Student: One residue on this target keeps drawing my eye: an aspartate on a helix, with a second acid close by. The target is the pyrroloquinoline quinone biosynthesis peptide chaperone PqqD, and the binder is a nanobody.
Target sequence: MIDDSVPCLPRGTRLHHDRVRDTMVLLVPERALLLDETGNAILREVDGRSTVNTIAARLAERYGAPEAAVMSDVRDFLGGLVAQRLVDYR
Starting binder sequence: QVQLVESGGGLVQVGGSLRLSCVVSGSFFWFHAVGWYRQAPGKRREMVADITSRGTTNYAGSVKGRFTISRDNAKKTSYLQMNNVKPEDTGVYYCRLDPSSGYWGQGTQVTVSS

Modelled complex:
């Protein structure tokens, strides 16, 4: 199941603080993707070893939110990035 | 897409109480702060109260001690409890998510009568 998968940033992809725009971007070899605050919060938890379940649980505790709601939002966000080949599952 | 619907407004007597609700549809409610604002005719929209994702509250001086903001992350809802209302509390009340706000709903009218 995707919930037990470990999201990771592919080789050559990283989070970067764009000092000019004062915002976070996801850098890939040929472009930068601007992140809003929610994307930043989720991607900061993507460490290549935590499962989607673990990431969602961690965020749910941090924000005092129901784990199911956070899980749904995290799954949808990461799924969109996987579809764009900006995140992989292991 | 995100949609915010305010409700609970109406006619209330001076000194009375009223509870407003803001129901949010869409993703990531748990991440955002919620702000309540109001606008009287001929005046600019002003902040009334806000609440962070973790529950820390802030109030405009004119309502401190009389209004209470709260949130229920499971229901994606914020509440504004208005107690001891005054004529100057009359106006249209709006909620908004921060930091991603750029959208205002239709608001809910509160009219304080003596």
């Amino acid at each position: 199941m995707i919930d037990d998968s470990v999201p990771c940033l592919p080789r050559g992809t990283r989070l970067h603080h764009d000092r000019v725009r004062d915002t976070m971007v996801l850098l890939v070899p040929e472009r930068a993707l601007l992140l809003d605050e929610t994307g930043n919060a989720i991607l900061r938890e993507v460490d290549g070893r935590s499962t989607v379940n673990t990431i969602a649980a961690r965020l749910a505790e941090r924000y005092g939110a129901p784990e199911a709601a956070v899980m749904s939002d995290v799954r949808d966000f990461l799924g969109g990035l996987v579809a764009q080949r900006l995140v992989d599952y292991r | 897409q995100v949609q915010l619907v305010e409700s609970g407004g109406g006619l209330v007597q001076v000194g009375g109480s009223l509870r407003l609700s803001c129901v949010v549809s869409g993703s990531f409610f748990w991440f955002h702060a919620v702000g309540w604002y109001r606008q009287a005719p001929g005046k600019r929209r002003e902040m009334v109260a806000d609440i962070t994702s973790r529950g820390t509250t802030n109030y405009a001086g004119s309502v401190k001690g009389r209004f209470t903001i709260s949130r229920d992350n499971a229901k994606k809802t914020s509440y504004l409890q208005m107690n001891n209302v005054k004529p100057e509390d009359t106006g249209v009340y709006y909620c908004r998510l921060d930091p991603s706000s750029g959208y205002w709903g239709q608001g809910t009218q509160v009219t304080v009568s003596s």
The aspartate is Asp73. What meets it at the start?

Tutor: The binder's first loop, CDR1. Ser27 and Trp30 hydrogen-bond to Asp73, and Phe28 lies against it. Trp30 and Phe31 also cover a greasy stretch of the target around Leu59, Tyr63 and Val70, while Ser53 and Arg54 in CDR2 reach Tyr63 and Arg62. Binder numbers simply count along the chain. Everything we discuss, structures and outcomes alike, is a model's prediction; nothing here was measured at the bench.

Student: Start with F28Y + S53V. Phe28 touches the target's Thr38, Ile42 and Asp73, with a backbone hydrogen bond to Asp73, and Ser53 rests on Tyr63. Is this variant predicted to be a stronger or weaker binder than the starting design?

Tutor: Weaker, by prediction. The model settles on no clear placement for either new side chain, so there are no contacts to compare. With two substitutions made together, neither can be blamed alone.

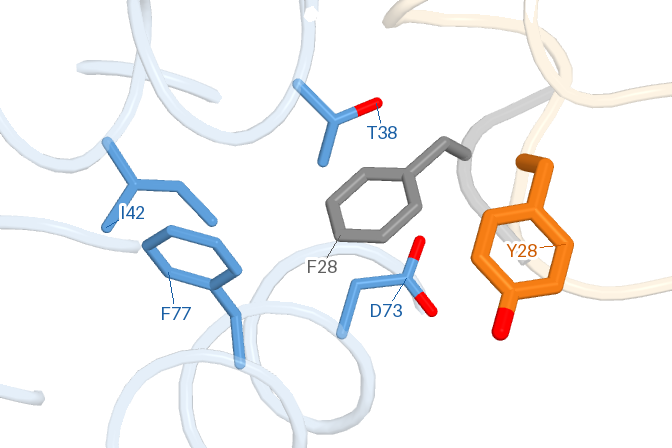
F28Y, with the old side chain in gray, the new one in orange and the target's Thr38, Ile42, Asp73 and Phe77 in blue. Throughout, dashed lines are the polar contacts of just the one model drawn; a bond that most other predictions lack is treated as absent in the text.

Student: Next, W30Y on the starting design. Trp30 covers the target's Leu59, Tyr63, Ala65 and Val70 and hydrogen-bonds to Asp73. Can the substitution be regarded as beneficial for engagement of the target?

Tutor: Yes, it is predicted to be beneficial, and W30Y is carried forward. Tyr30 keeps Ala65, Val70 and the hydrogen bond to Asp73 but gives up Leu59 and Tyr63. The binder's Phe31 now reaches Leu59 and Ile42, perhaps because a smaller ring next door leaves it room. Not everything improves: Arg54 and Asn73 each lose a hydrogen bond to the target's backbone.

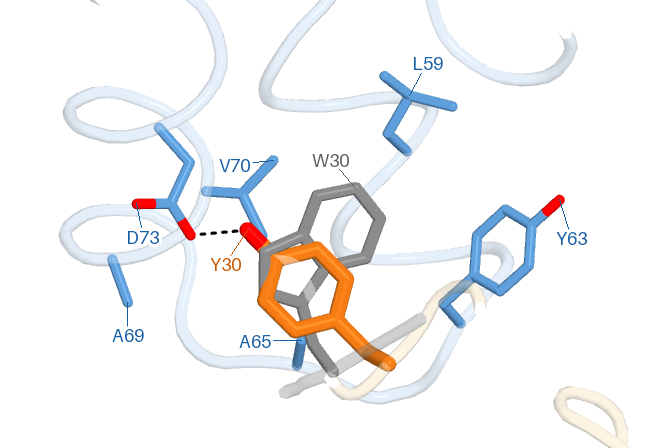
W30Y, drawn with the target's Leu59, Tyr63, Ala65, Ala69, Val70 and Asp73.

Student: Now Y30M. Tyr30 sits on Ala65 and Val70 and hydrogen-bonds to Asp73. Does predicted binding rise?

Tutor: No, it falls, and by a large margin in the predictions. Methionine gets no reliable pose. It is greasy enough for Ala65 and Val70, but it has no ring and no good hydrogen-bonding group for Asp73, which may be the trouble.

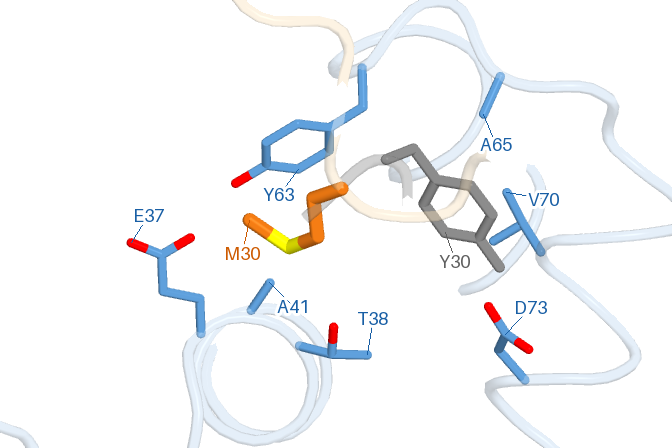
Y30M, drawn with the target's Glu37, Thr38, Ala41, Tyr63, Ala65, Val70 and Asp73.

Student: Over to CDR2 with R54Q. Arg54 lies along the target's Tyr63 and Arg62, although two arginines side by side should repel. How is binding predicted to shift, if at all?

Tutor: It doesn't shift; the prediction is about level, and Arg54 stays in the running best. Gln54 only grazes Arg62 and Tyr63. Plausibly, relief from the like charges offsets the lost contact.

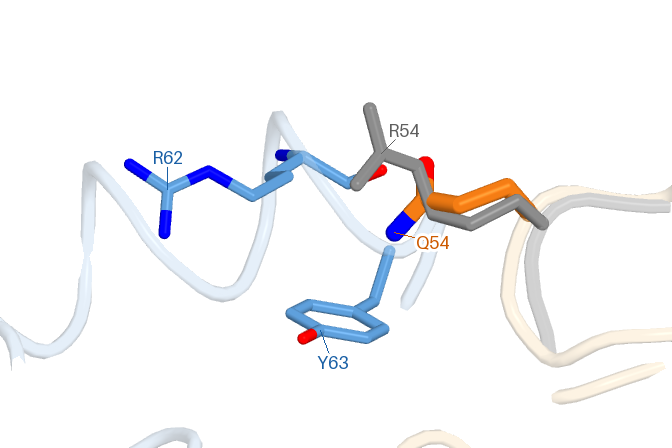
R54Q, drawn with the target's Arg62 and Tyr63.

Student: Back to position 30, with Y30K. The tyrosine still has Ala65, Val70 and its hydrogen bond to Asp73, but a lysine could offer that acid a positive charge. Stronger binder, weaker binder, or no change?

Tutor: Weaker binder, and far weaker by prediction. The modelled lysine has no dependable position. A likely reason is that a charged, flexible chain is a poor cover for Ala65 and Val70, whatever it might offer Asp73.

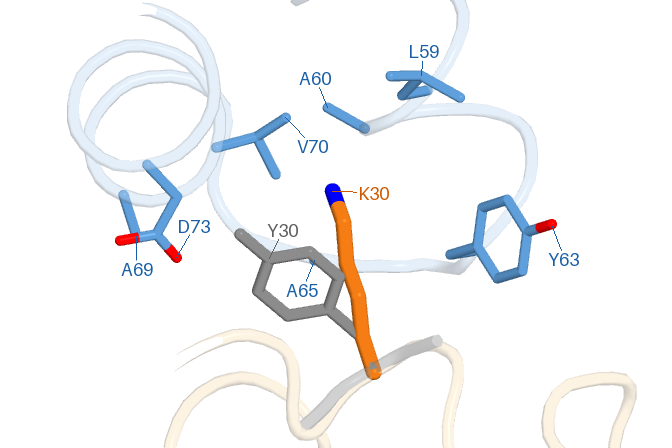
Y30K, laid onto the earlier design's pose, with the target's Leu59, Ala60, Tyr63, Ala65, Ala69, Val70 and Asp73.

Student: Then Y30H, which keeps a ring in place of the tyrosine on Ala65, Val70 and Asp73. Does it impair predicted binding?

Tutor: Yes, predicted binding is badly impaired. Again the model commits to no pose. Histidine's ring is smaller and more polar than tyrosine's, so it probably covers the greasy patch less well.

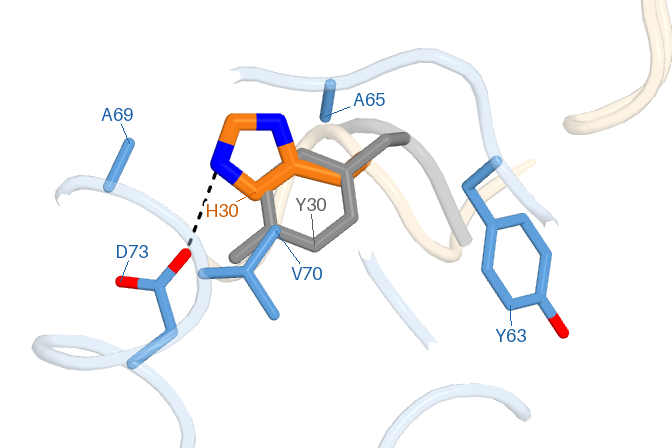
Y30H, drawn with the target's Tyr63, Ala65, Ala69, Val70 and Asp73.

Student: A pair next, S27N + F31W. Ser27 touches Asp73, and Phe31 fills a pocket made by the target's Thr38, Ala41, Ile42, Leu59 and Tyr63. Is the variant expected to bind more strongly or more weakly than the running best?

Tutor: Much more weakly, according to the predictions. Neither new residue is placed with confidence. Tryptophan may be too large for a pocket that phenylalanine already fills, but S27N came along with it, so the cause stays open.

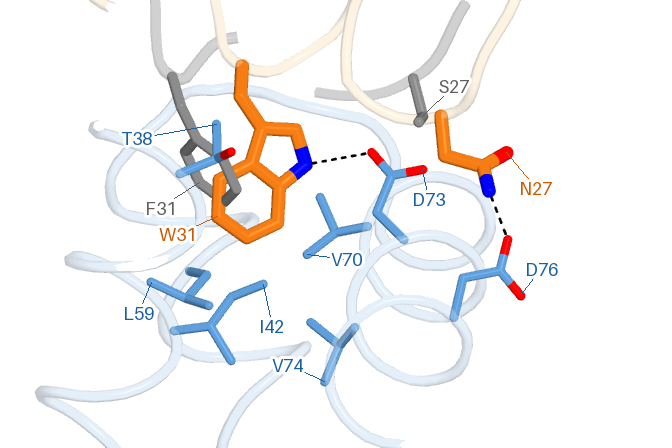
F31W + S27N, drawn with the target's Thr38, Ile42, Leu59, Val70, Asp73, Val74 and Asp76.

Student: What about F31Q alone, in that same pocket of Thr38, Ala41, Ile42, Leu59 and Tyr63? Is it beneficial?

Tutor: No, it is detrimental, with a large predicted loss. Gln31 has no trustworthy pose. This substitution stands alone, so the loss belongs to it, and the likely reason is a polar amide replacing a greasy ring among mostly nonpolar neighbors.

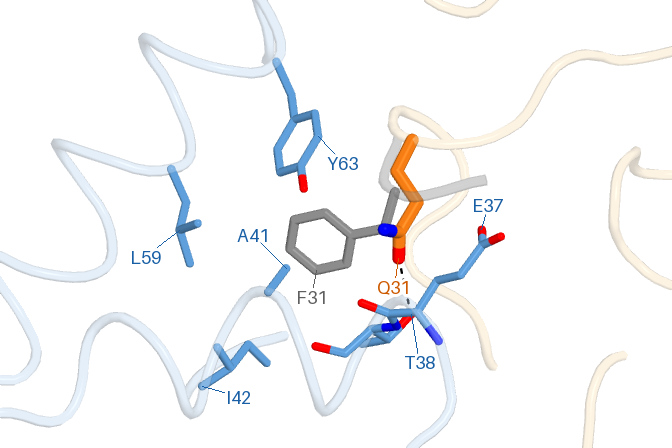
F31Q, drawn with the target's Glu37, Thr38, Ala41, Ile42, Leu59 and Tyr63.

Student: In S53F, a small serine resting on the target's Tyr63 becomes a second aromatic ring. Does predicted binding rise?

Tutor: No, it falls steeply in the predictions. The model can't place Phe53 convincingly. Rings often stack well, but here the added bulk may simply not fit where serine did.

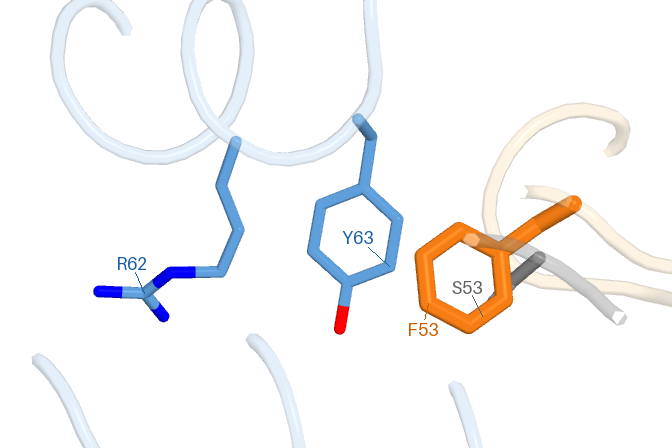
S53F, drawn with the target's Arg62 and Tyr63.

Student: H32F, then. His32 touches the target's Glu37 and hydrogen-bonds to Thr38. Could you tell me how binding is predicted to shift?

Tutor: It shifts downward, and far. Phe32 is left without a clear pose. Phenylalanine is close in size to histidine but can't make a side-chain hydrogen bond, so losing the one to Thr38 may matter.

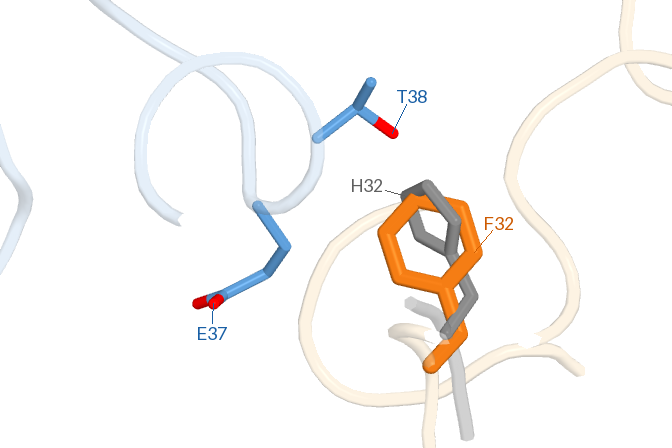
H32F, drawn with the target's Glu37 and Thr38.

Student: Now S27K. Ser27 is a small residue against Asp73, with Asp76 nearby on the same helix. Which bin: stronger, weaker, or no change?

Tutor: Stronger binder, by prediction, so S27K joins W30Y in the running best. Lys27 still touches Asp73 and adds a salt bridge with Asp76. A positive charge facing two acids is the natural explanation.

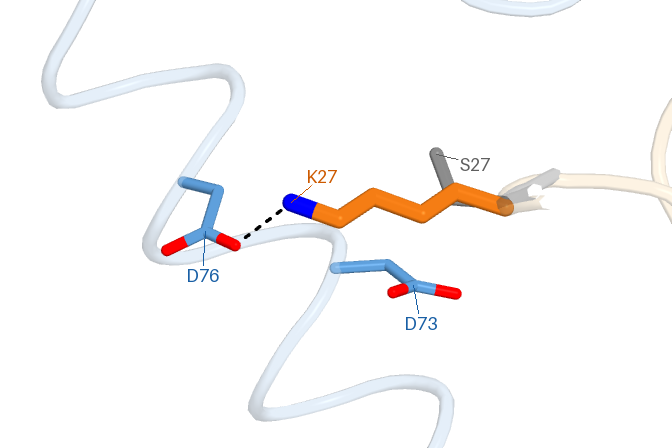
S27K, drawn with the target's Asp73 and Asp76.

Student: K27Y + D98N takes that lysine, with its contact to Asp73 and salt bridge to Asp76, and makes it a tyrosine. Asp98, in CDR3, only grazes the target's Glu37. Does the pair impair binding?

Tutor: Yes, the predicted impairment is severe. Tyr27 finds no steady contact, and Asn98 grazes Glu37 much as the aspartate did. Loss of the lysine's charge is the likelier cause, though the pair doesn't prove it.

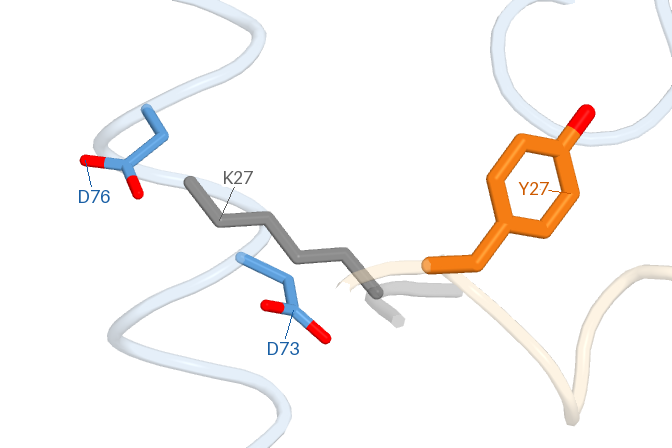
K27Y, drawn with the target's Asp73 and Asp76.

Student: With Y30G the side chain disappears altogether. Tyr30 now touches Ala65, Val70 and Asp73, and hydrogen-bonds to that acid. Is the variant predicted to be stronger or weaker?

Tutor: Far weaker, in the model's estimate. The pose is too uncertain to read. Glycine has no side chain to cover the patch or to hydrogen-bond with Asp73, and it may also loosen the loop.

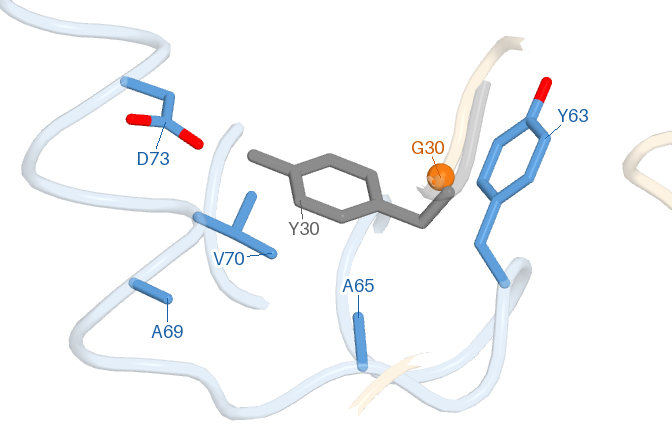
Y30G, laid onto the earlier design's pose, with the target's Tyr63, Ala65, Ala69, Val70 and Asp73.

Student: F31M puts a greasy but ringless side chain where Phe31 meets Thr38, Ala41, Ile42, Leu59 and Tyr63. Is that beneficial?

Tutor: No, it is inconsequential: predicted binding is about the same, and Phe31 stays. Met31 keeps every one of those contacts except Ile42, which Phe28 now touches. Methionine is probably nonpolar and adaptable enough to fill the space. Curiously, His32 loses both Glu37 and Thr38 here at no predicted cost, so its hydrogen bond can't be the whole story behind H32F.

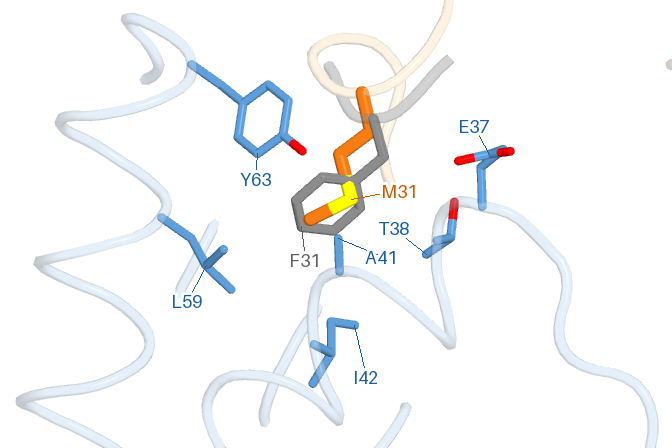
F31M, drawn with the target's Glu37, Thr38, Ala41, Ile42, Leu59 and Tyr63.

Student: F28Y + Y30W brings tryptophan back at position 30. Phe28 touches Thr38, Asp73 and Phe77; Tyr30 has Ala65, Val70 and Asp73, including its hydrogen bond. Does predicted binding rise?

Tutor: Yes, it rises in the predictions, and both substitutions are carried forward alongside Lys27. Tyr28 keeps its neighbors and gains a side-chain hydrogen bond to the backbone of Phe77, plus one from its own backbone to Asp73. Trp30 keeps its hydrogen bond to Asp73 and spreads onto Pro66 and Ala69. More aromatic surface and an added hydroxyl both suit the site, but their shares can't be separated.

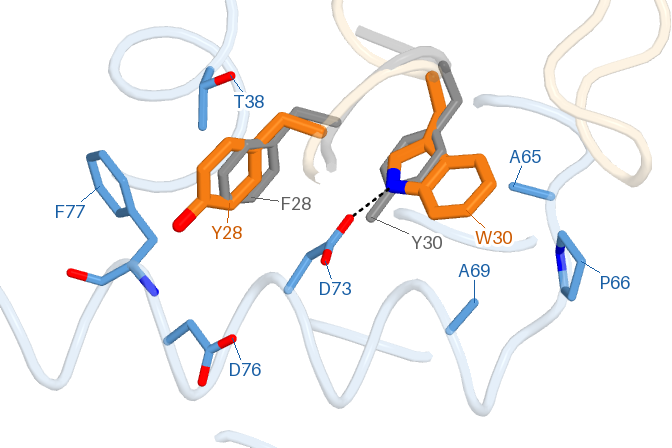
Y30W + F28Y, drawn with the target's Thr38, Ala65, Pro66, Ala69, Asp73, Asp76 and Phe77.

Student: Y28F + F31G removes the hydroxyl that bonds to Phe77's backbone, and also the ring held by Thr38, Ala41, Ile42, Leu59 and Tyr63. How is binding predicted to shift?

Tutor: It shifts sharply downward. Phe28 keeps its packing and its backbone bond to Asp73, but Gly31 merely brushes Glu37, Thr38 and Tyr63. Trp30 moves toward Ile42 and Tyr63, leaving Pro66, Ala69 and its packing against Asp73. An emptied pocket probably accounts for much of this, though the lost hydroxyl may contribute.

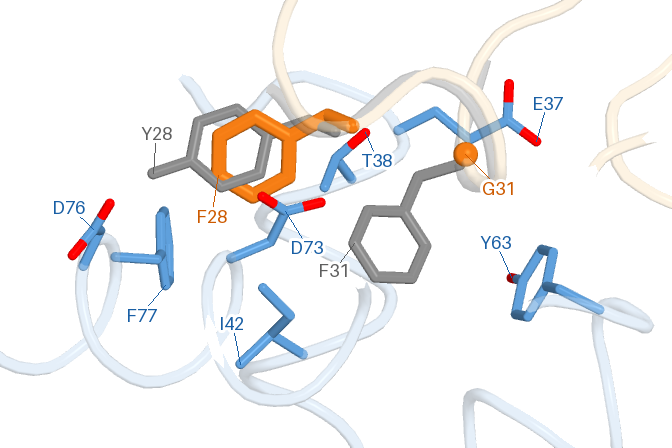
Y28F + F31G, drawn with the target's Glu37, Thr38, Ile42, Tyr63, Asp73, Asp76 and Phe77.

Student: Consider W30I + D98K. Trp30 covers Ala65, Pro66, Ala69, Val70 and Asp73, with its hydrogen bond, while Asp98 sits near Glu37, acid beside acid. Stronger, weaker, or unchanged?

Tutor: Weaker binder, and by a wide predicted margin. Neither residue has a confident position. Isoleucine is greasy but lacks the ring and the hydrogen bond, a likely problem. Lysine near Glu37 sounds sensible on charge, yet this pairing can't tell us whether it helps.

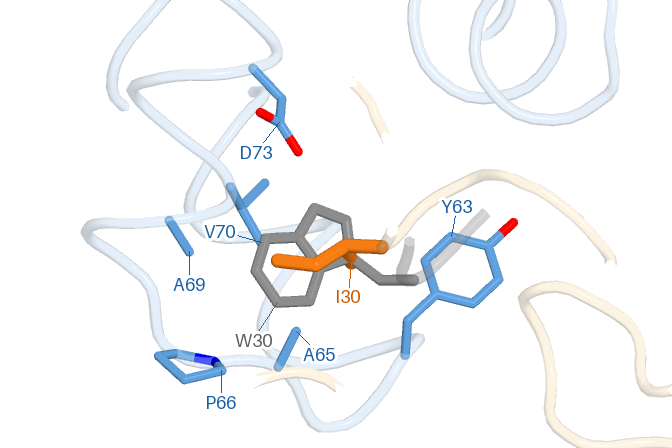
W30I, drawn with the target's Tyr63, Ala65, Pro66, Ala69, Val70 and Asp73.

Student: And F31Y adds just one hydroxyl to the ring among Thr38, Ala41, Ile42, Leu59 and Tyr63. Does it impair predicted binding?

Tutor: Yes, it is heavily impaired in the predictions. Yet Tyr31 keeps all those contacts and adds Glu37; elsewhere, Trp30 loses its packing on Asp73 and Asn73 loses Ala65. Those small changes hardly explain so large a drop. One guess is that a polar hydroxyl is costly in a greasy pocket.

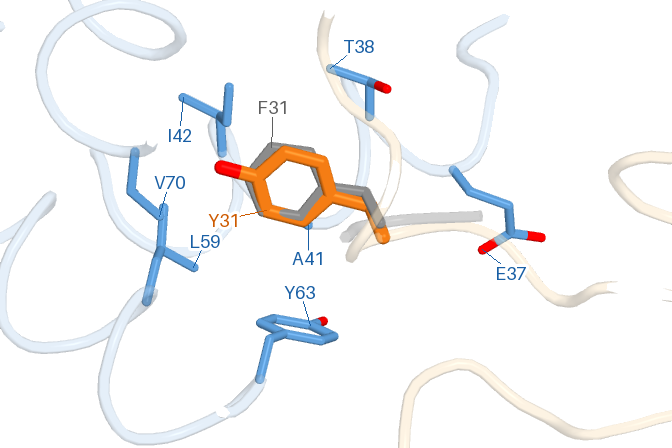
F31Y, drawn with the target's Glu37, Thr38, Ala41, Ile42, Leu59, Tyr63 and Val70.

Student: So where does the running best end up?

Tutor: The overall best is the variant that brought in F28Y + Y30W. Since Trp30 is back, it differs from the start only by S27K and F28Y. It is predicted to bind far better than the starting design, with moderate confidence in the modelled interface.
Best design: QVQLVESGGGLVQVGGSLRLSCVVSGKYFWFHAVGWYRQAPGKRREMVADITSRGTTNYAGSVKGRFTISRDNAKKTSYLQMNNVKPEDTGVYYCRLDPSSGYWGQGTQVTVSS

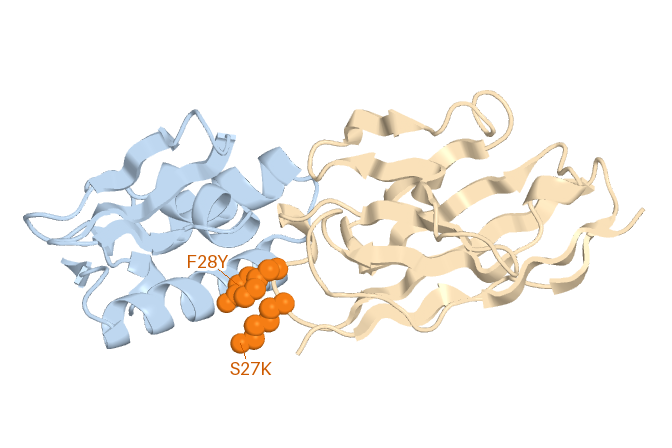
The whole complex, target in pale blue and binder in pale orange, with the side chains that differ from the start as orange spheres.

Student: What does this target want from a binder, then?

Tutor: The predictions favor a CDR1 that carries most of the interface. Position 27 wants a positive charge facing Asp73 and Asp76. Position 30 wants a large aromatic that can also hydrogen-bond to Asp73: tryptophan and tyrosine both serve, while methionine, lysine, histidine and glycine each fail alone, and isoleucine fails in a pair. Position 31 wants a nonpolar filler for the pocket around Ala41, Leu59 and Tyr63. Phenylalanine or methionine will do, but avoid polar groups there, even a lone hydroxyl.

Position 28 seems to suit tyrosine, though F28Y was only tried in company, once in a weaker variant and once in a stronger one. Keep His32, for reasons the contacts only partly explain. In CDR2, keep position 53 small, since phenylalanine is predicted to hurt; position 54 tolerates arginine or glutamine. Asp98 near Glu37 remains an open question, because it never changed alone.